The starting design was a 67-residue minibinder modelled against phosphoribosyl-ATP pyrophosphatase from Pseudomonadota, with its second and fourth helices lying on the target.

Target sequence: MSKNILAELYEVLQQRKASSPEDSYVSSLYSKGVRKMAEKIEEEAKELIEEGYNLEKSSENQDVRLRFANEAADLLFHTFVLMSFFNIPPQSALDILEKRFGTGGHTEKARRPQKK

Starting binder: SVEALRAFFDSLSDSELLRYFLAFYPGYIRPALLRGEISEEERELYEEYFGDYIAFYEYYDNPDYPH

The predicted pose of the binder on its target:
């Protein structure tokens, strides 16, 4: 993957709209529709929650920590698939978080004219 | 030849390489690799140019793996 992972991932996910379901898991999700994509998001969220409780029991266990991170990545991936299906870039979610994190700075940045 | 193929890949931008991979890997390159129809030299060339893309495909986009 390139160093700008979200931009490259979005390009991949968009291309898969034109690919065959026999060749691409993402294309197969698109062909099955929003209900299937939502089902996968719910499934991955449940798995992440389960690993969260495992992590609570064994927070210093490196295998448990890795499994939790893997489930978080799987949830994010399927979220990005659904977003990309509707032409919403994954970067959009990060942009929103950035603006909300820097409430005072966000307002001041939005007023600065050097932003071109 | 592998030399000609390397020269072709070297002529492509990063975006063009990705698009080539997406268009040809699942339907042509991957099946030929699995059938043993690709020389070791050519296999190494694909790994050199597409290794990260192959890893992503096999983990996240291969329809034959559970997700």
């Amino acid at each position: 993957m390139s160093k700008n992972i979200l931009a490259e991932l979005y390009e991949v996910l968009q291309q898969r709209k034109a690919s065959s379901p026999e060749d691409s898991y993402v294309s197969s999700l698109y062909s099955k529709g929003v209900r299937k994509m939502a089902e996968k998001i719910e499934e991955e969220a449940k798995e992440l929650i389960e690993e969260g409780y495992n992590l609570e029991k064994s927070s210093e266990n490196q295998d448990v920590r890795l499994r939790f991170a893997n489930e978080a990545a799987d949830l994010l991936f399927h979220t990005f698939v659904l977003m990309s299906f509707f032409n919403i870039p994954p970067q959009s979610a990060l942009d929103i978080l950035e603006k909300r994190f820097g409430t005072g700075g966000h307002t001041e940045k939005a007023r600065r004219p050097q932003k071109k | 030849s592998v030399e000609a193929l390397r020269a072709f890949f070297d002529s492509l931008s990063d975006s063009e390489l990705l698009r080539y991979f997406l268009a040809f890997y699942p339907g042509y390159i991957r099946p030929a690799l699995l059938r043993g129809e690709i020389s070791e030299e050519e296999r190494e060339l694909y790994e050199e140019y597409f290794g990260d893309y192959i890893a992503f495909y096999e983990y996240y986009d291969n329809p034959d793996y559970p997700h």

On binder helix 2, Ser15, Leu18, Arg19 and Leu22 met a helical face of the target running from Glu8 to Arg16. On helix 4, Phe56 and Tyr60 rested against target Phe77, while Asp61 engaged target Arg16 and the stretch from Ser24 to Val26. All structures and binding changes here are computed predictions, and none was measured. Each mutant was built from and compared with the reference, the best design at that point.

## Mutant 1

With D61N+P63Y, the binder was predicted to bind far less readily. Its Asp61 had formed a salt bridge with target Arg16 and hydrogen bonds with Ser24, Tyr25 and Val26, while its Pro63 lay against the target loop at Asp23 and Ser24. The mutant could not be placed reliably. Losing either the aspartate's charge or the proline's rigidity could have been responsible.

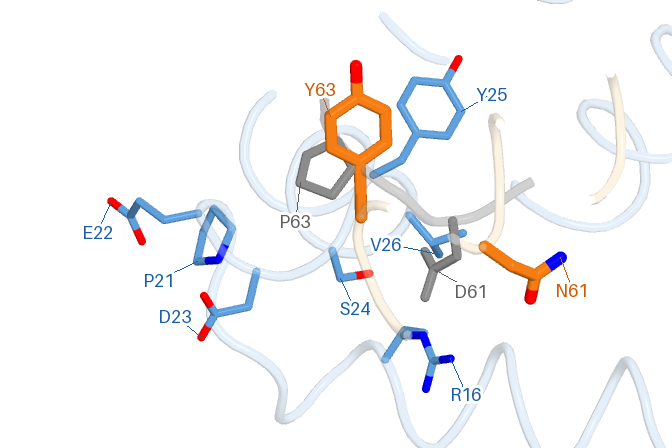
D61N+P63Y near target Arg16 and Pro21 through Val26, with old side chains gray, new ones orange and target residues blue. Only one of the repeated predictions is pictured each time, with dashes for its possible hydrogen bonds; the text follows the consensus of the predictions, so the two can differ.

## Mutant 2

Next to the reference, L18R+L22I+Y65N was predicted to bind far better. Binder Ile22 kept the leucine's contacts with target Val12, Gln15 and Arg16 and also reached Glu11. Binder Arg18 gave up packing against target Glu8 and Val12 but took over the Glu11 salt bridge from binder Arg19. Binder Ala23 now met target Gln15, and binder Tyr53 settled on target Val12, moving its hydrogen bond from Glu8 to Arg16.

Position 65 made no lasting contact either way, so a better fit of helix 2 seems the likeliest cause, though no swap was isolated. All three were carried forward in the new reference.

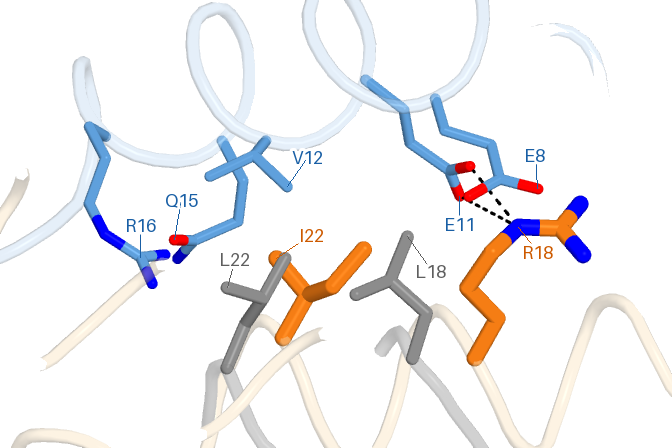
L18R+L22I against target Glu8, Glu11, Val12, Gln15 and Arg16.

## Mutant 3

The predicted affinity of R18H+Y59K+Y60W fell sharply. Binder His18 touched target Glu8 in place of bridging to Glu11, and Lys59 lost the tyrosine's marginal contacts. Binder Trp60 spread from target Phe77 onto Ala73 and Asp74, but packing by binder Ala23, Pro26 and Tyr53 was lost. The bigger ring may have gained surface at the expense of the overall fit.

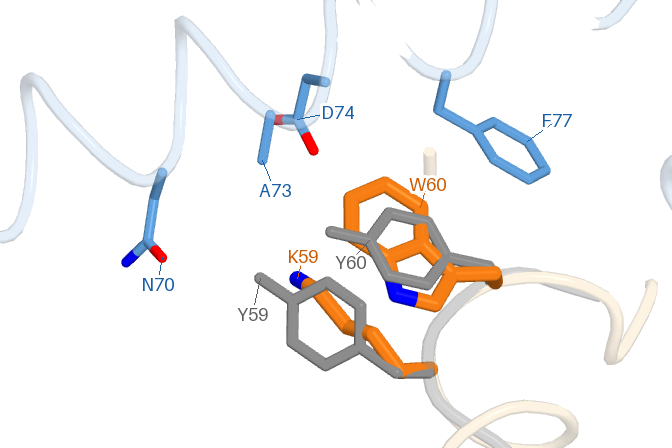
Y59K+Y60W beside target Asn70, Ala73, Asp74 and Phe77.

## Mutant 4

In A23F+R35N+N62R, the binder's modelled hold was about the same. Binder Phe23 only grazed target Gln15, where alanine had packed. Position 35 still had no steady partner, and Arg62 brushed target Tyr25 as the asparagine had. Binder Tyr60 gained a hydrogen bond to target Asp74, and Pro63 traded target Ser24 for Glu22, with no evident net benefit. The swaps were not kept.

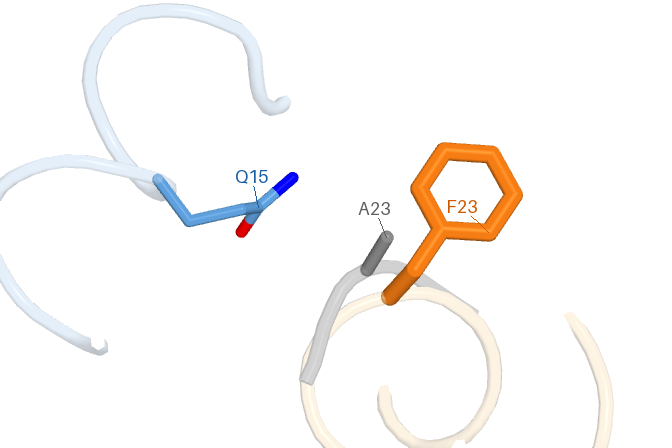
A23F next to target Gln15.

## Mutant 5

I22Q+Y60L was judged far worse than the reference in predicted binding. No dependable complex emerged, so only the old contacts offer clues. Glutamine put a polar amide where binder Ile22 had covered target Val12, and leucine removed the aromatic ring that had met target Phe77. Either could have weakened the nonpolar packing.

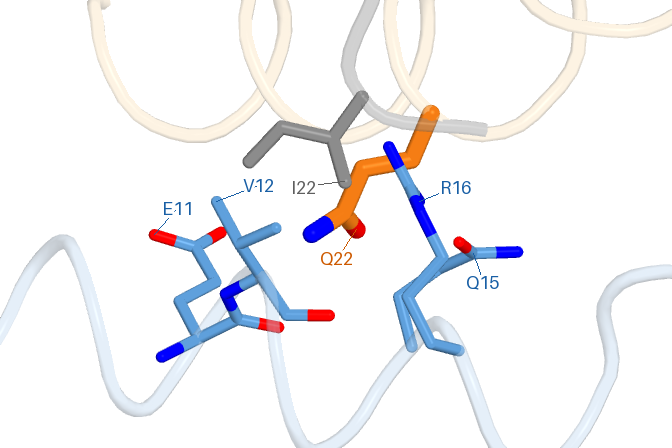
I22Q laid onto the reference pose, with target Glu11, Val12, Gln15 and Arg16.

## Mutant 6

R18L+I22L+A23K made the binder much less sticky in the prediction. The restored leucines resumed their starting contacts, and binder Arg19 again bridged to target Glu11. Binder Tyr53 left target Val12 and Arg16 to hydrogen-bond with Glu8, and Lys23 lost the alanine's contact with target Gln15. Asn65 was still present, which suggests that the earlier gain came from helix 2, although the added lysine clouds the comparison.

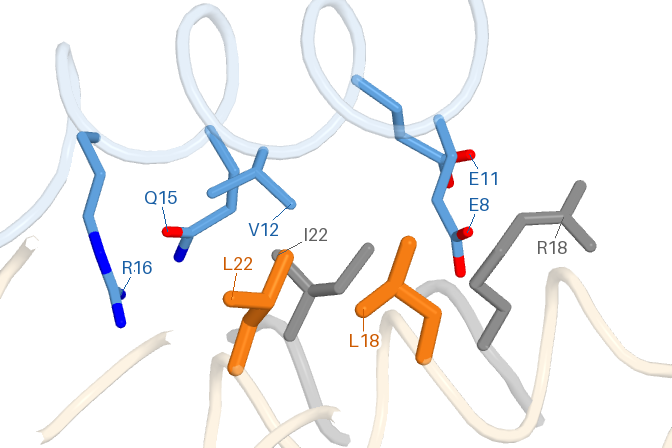
R18L+I22L against target Glu8, Glu11, Val12, Gln15 and Arg16.

## Mutant 7

Carrying F56I+D61R, the binder was expected to bind far less readily, and its position became uncertain. Binder Phe56 had spanned target Leu9 and Phe77, a reach that isoleucine may lack. Arginine at 61 reversed the charge facing target Arg16, plausibly turning attraction into repulsion.

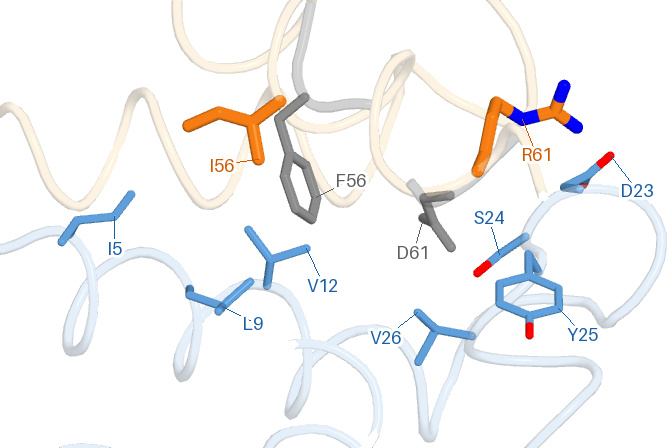
F56I+D61R laid onto the reference pose, with target Ile5, Leu9, Val12 and Asp23 through Val26.

## Mutant 8

Compared with the reference, I22M+G27D+Y60F bound far worse in the model, which gave no trustworthy placement. Methionine replaced a branched side chain over target Val12 with a flexible one. Binder Asp27 brought a like charge to a spot near target Asp23, and Phe60 lacked the tyrosine's hydroxyl. Their effects cannot be separated.

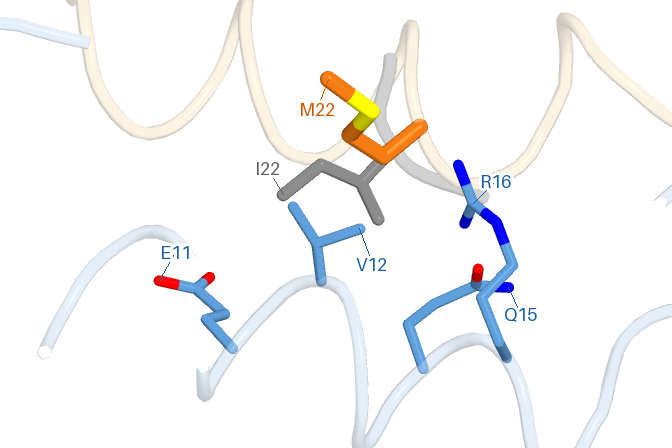
I22M among target Glu11, Val12, Gln15 and Arg16.

## Mutant 9

The computed affinity of I22V+P66E decreased. Binder Val22, one carbon smaller than isoleucine, held target Val12, Gln15 and Arg16 but no longer reached Glu11, and binder Ala23 came off Gln15. Position 66 had no steady partner before or after. This suggests that branching alone was not enough at 22, though losing the proline may also have counted.

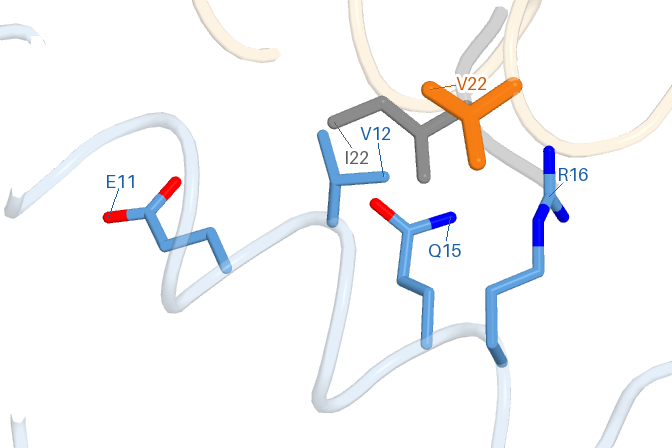
I22V among target Glu11, Val12, Gln15 and Arg16.

## Mutant 10

In A23Y+Y57M+Y60V, the predicted grip was much weaker, and the binder shifted on the target. Its Met57 lost the tyrosine's hydrogen bond to the target Asp23 backbone and lay on Val12. Its Val60 left target Phe77 for Val12 and Val26, and its Tyr23 only skimmed target Gln15. Binder Tyr59 picked up target Asp74 and Phe77, but binder Phe56 lost Phe77, and Tyr53 lost target Val12 and Arg16. The new contacts apparently did not make up for the old.

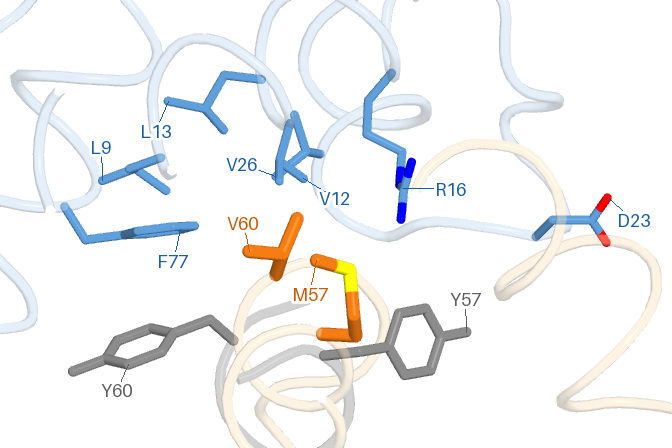
Y57M+Y60V with target Leu9, Val12, Leu13, Arg16, Asp23, Val26 and Phe77.

## Mutant 11

N62W+P63I was judged much poorer in modelled binding, with no reliable arrangement to inspect. Binder Asn62 had only brushed target Tyr25, whereas Pro63 had sat against target Asp23 and Ser24. Adding bulk and removing the proline may have disturbed the loop just after binder Asp61.

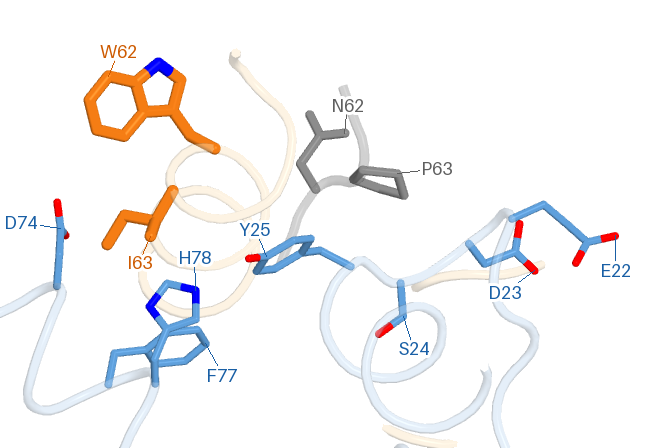
N62W+P63I laid onto the reference pose, with target Glu22 through Tyr25, Asp74, Phe77 and His78.

## Mutant 12

Y59F+Y60F+P63A left the binder far less sticky by prediction, and without a well-defined pose. The swaps look mild, removing two hydroxyls and the proline ring. Binder Tyr59 had hardly touched the target, so suspicion falls more on Tyr60, beside target Phe77, and Pro63, on the target loop. The reference contacts do not explain why either hydroxyl would matter.

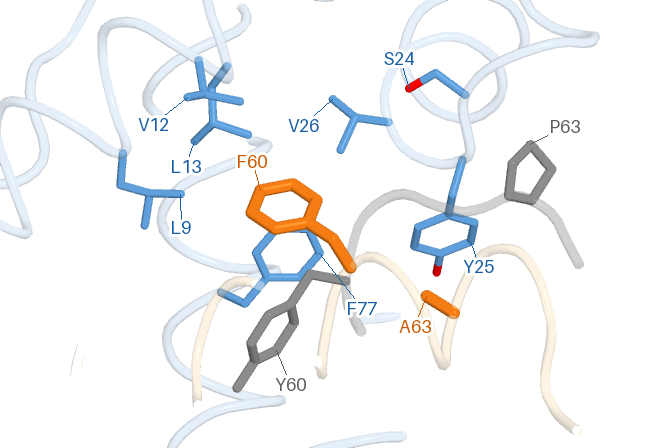
Y60F+P63A with target Leu9, Val12, Leu13, Ser24 through Val26 and Phe77.

## Mutant 13

With G27T+F56I, the binder was predicted to engage far less readily and could not be placed with confidence. Isoleucine again replaced the ring that had met target Leu9 and Phe77. However, binder Gly27 sat in a loop near target Asp23, where threonine could have restricted the backbone, so position 56 cannot take all the blame.

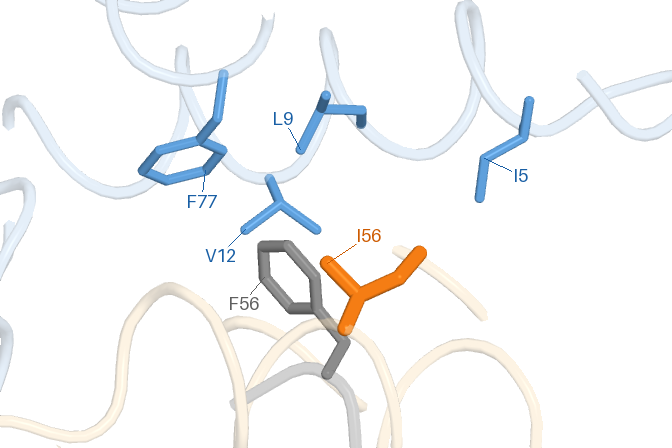
F56I near target Ile5, Leu9, Val12 and Phe77.

## Mutant 14

Beside the reference, I22N+P63T was computed to bind far worse, with no settled pose. Both swaps put polar groups at packing positions, one over target Val12 and the other against target Asp23 and Ser24. Burying such groups without hydrogen-bond partners is costly, which may explain the loss.

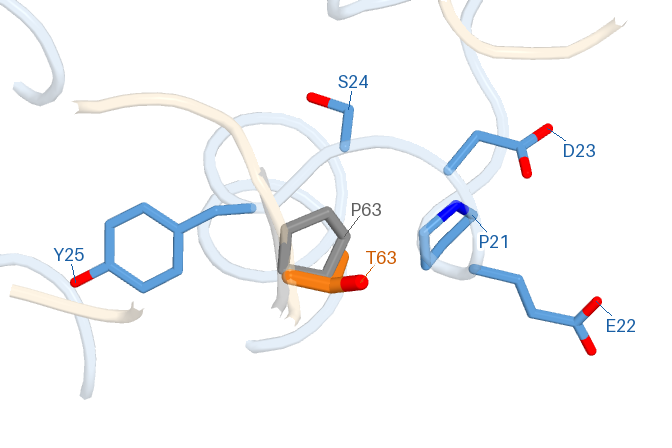
P63T beside target Pro21 through Tyr25.

## Mutant 15

The predicted affinity of R18F+Y49R increased. Binder Phe18 lay against target Glu8 and Glu11, presumably on their nonpolar stems, and binder Arg19 recovered the salt bridge to Glu11. Helix 2 thus gained packing while keeping a charge pair. Position 49 made no steady contact either way, although arginine there preserved the binder's net charge and could have contributed from a distance. Both swaps were kept, and this became the reference.

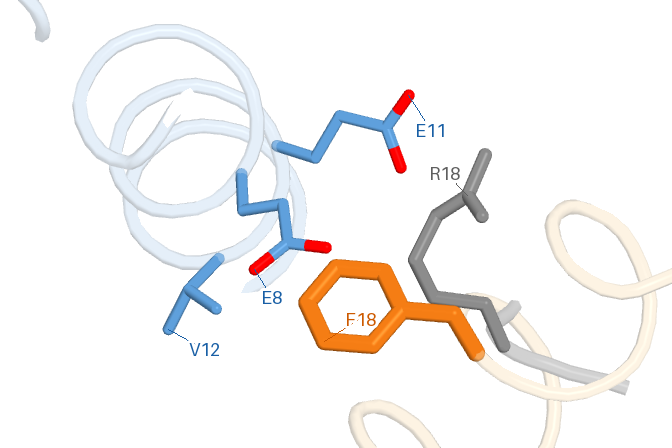
R18F against target Glu8, Glu11 and Val12.

## Mutant 16

In R19K+Y60H+N62I, the computed hold was much weaker and the placement unreliable. Lysine kept the charge of binder Arg19 but may have paired less well with target Glu11. Histidine offered target Phe77 a smaller, more polar ring, and isoleucine altered a loop position that had scarcely met target Tyr25. Any of these could have contributed.

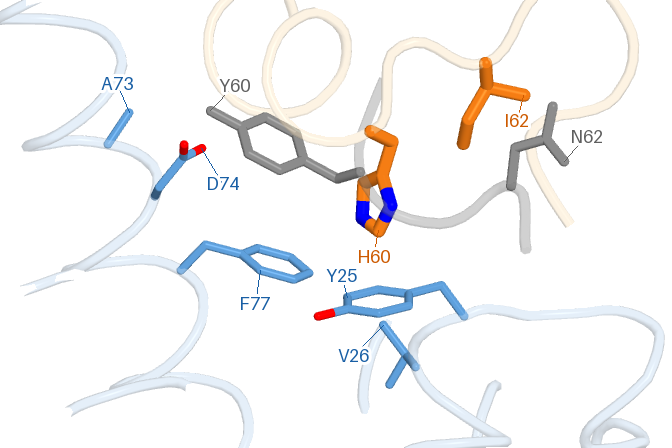
Y60H+N62I with target Tyr25, Val26, Ala73, Asp74 and Phe77.

## Mutant 17

P26R+Y60S+H67F was rated far below the reference in predicted binding and gave no convincing complex. Each swap altered an existing contact: binder Pro26 with target Asp23, Tyr60 with target Phe77, and His67 with target Tyr25 and Lys40. Serine could hardly have replaced a ring's packing, but its share of the loss is unknown.

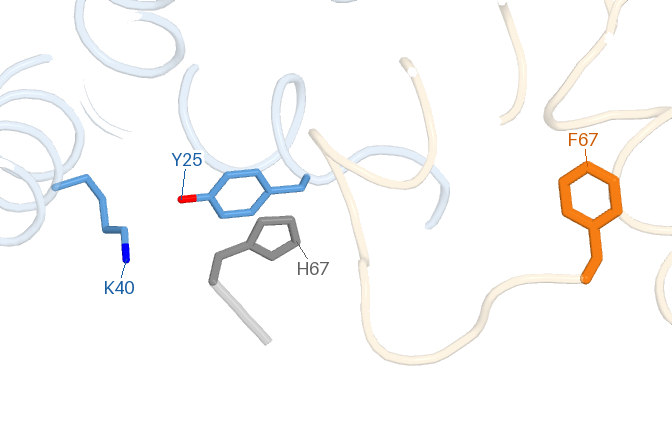
H67F laid onto the reference pose, with target Tyr25 and Lys40.

## Mutant 18

G27H+Y57N+Y60F rendered the binder much less sticky in the model, leaving its position in doubt. Asparagine was probably too short to reproduce the hydrogen bond from binder Tyr57 to the target Asp23 backbone, and His27 may have crowded the same target residue. Binder Phe60 once more accompanied a large loss without being tested alone.

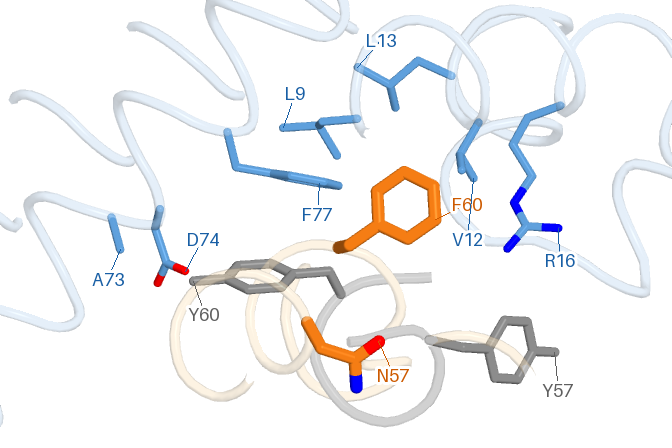
Y57N+Y60F with target Leu9, Val12, Leu13, Arg16, Ala73, Asp74 and Phe77.

## What the target wants

The best design was mutant 15, carrying L18F+L22I+Y49R+Y65N relative to the start. It was predicted to bind far better than the starting design, with a confidently modelled interface.

Final binder: SVEALRAFFDSLSDSELFRYFIAFYPGYIRPALLRGEISEEERELYEERFGDYIAFYEYYDNPDNPH

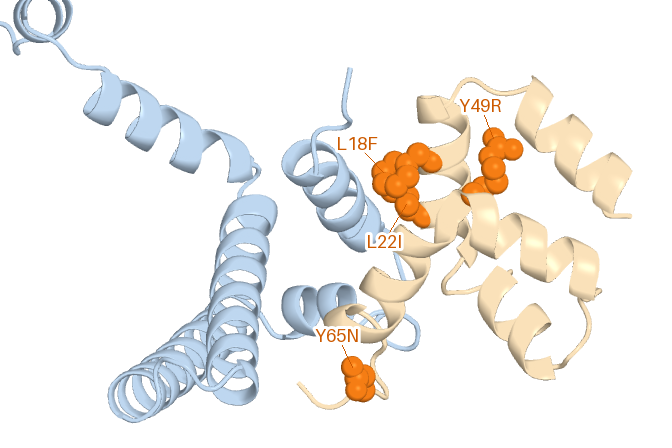
The final complex, with the target pale blue, the binder pale orange and side chains that differ from the start as orange spheres.

On binder helix 2, the predictions favor close packing along the target helix plus a salt bridge to its Glu11. The best combination was phenylalanine at 18, arginine at 19, isoleucine at 22 over target Val12, and alanine at 23 against target Gln15, although phenylalanine was tolerated there.

On helix 4, they favor keeping Phe56 and Tyr60 against target Phe77, with Tyr53 and Tyr57 hydrogen-bonding to target Arg16 and the Asp23 backbone, respectively. Binder Asp61 appears especially well matched, pairing with target Arg16 while bonding to the backbone where a target helix begins. Binder Pro26 and Pro63 supply compact, rigid surfaces against the target loop.

The predictions argue against shorter or polar side chains at 22, removing the charge at 61, and replacing Gly27, Pro63 or the aromatics at 56, 57 and 60, even conservatively. Every mutant combined several swaps, so these preferences are inferences, best supported at 22, 60 and 63, where varied replacements repeatedly accompanied weaker predicted binding.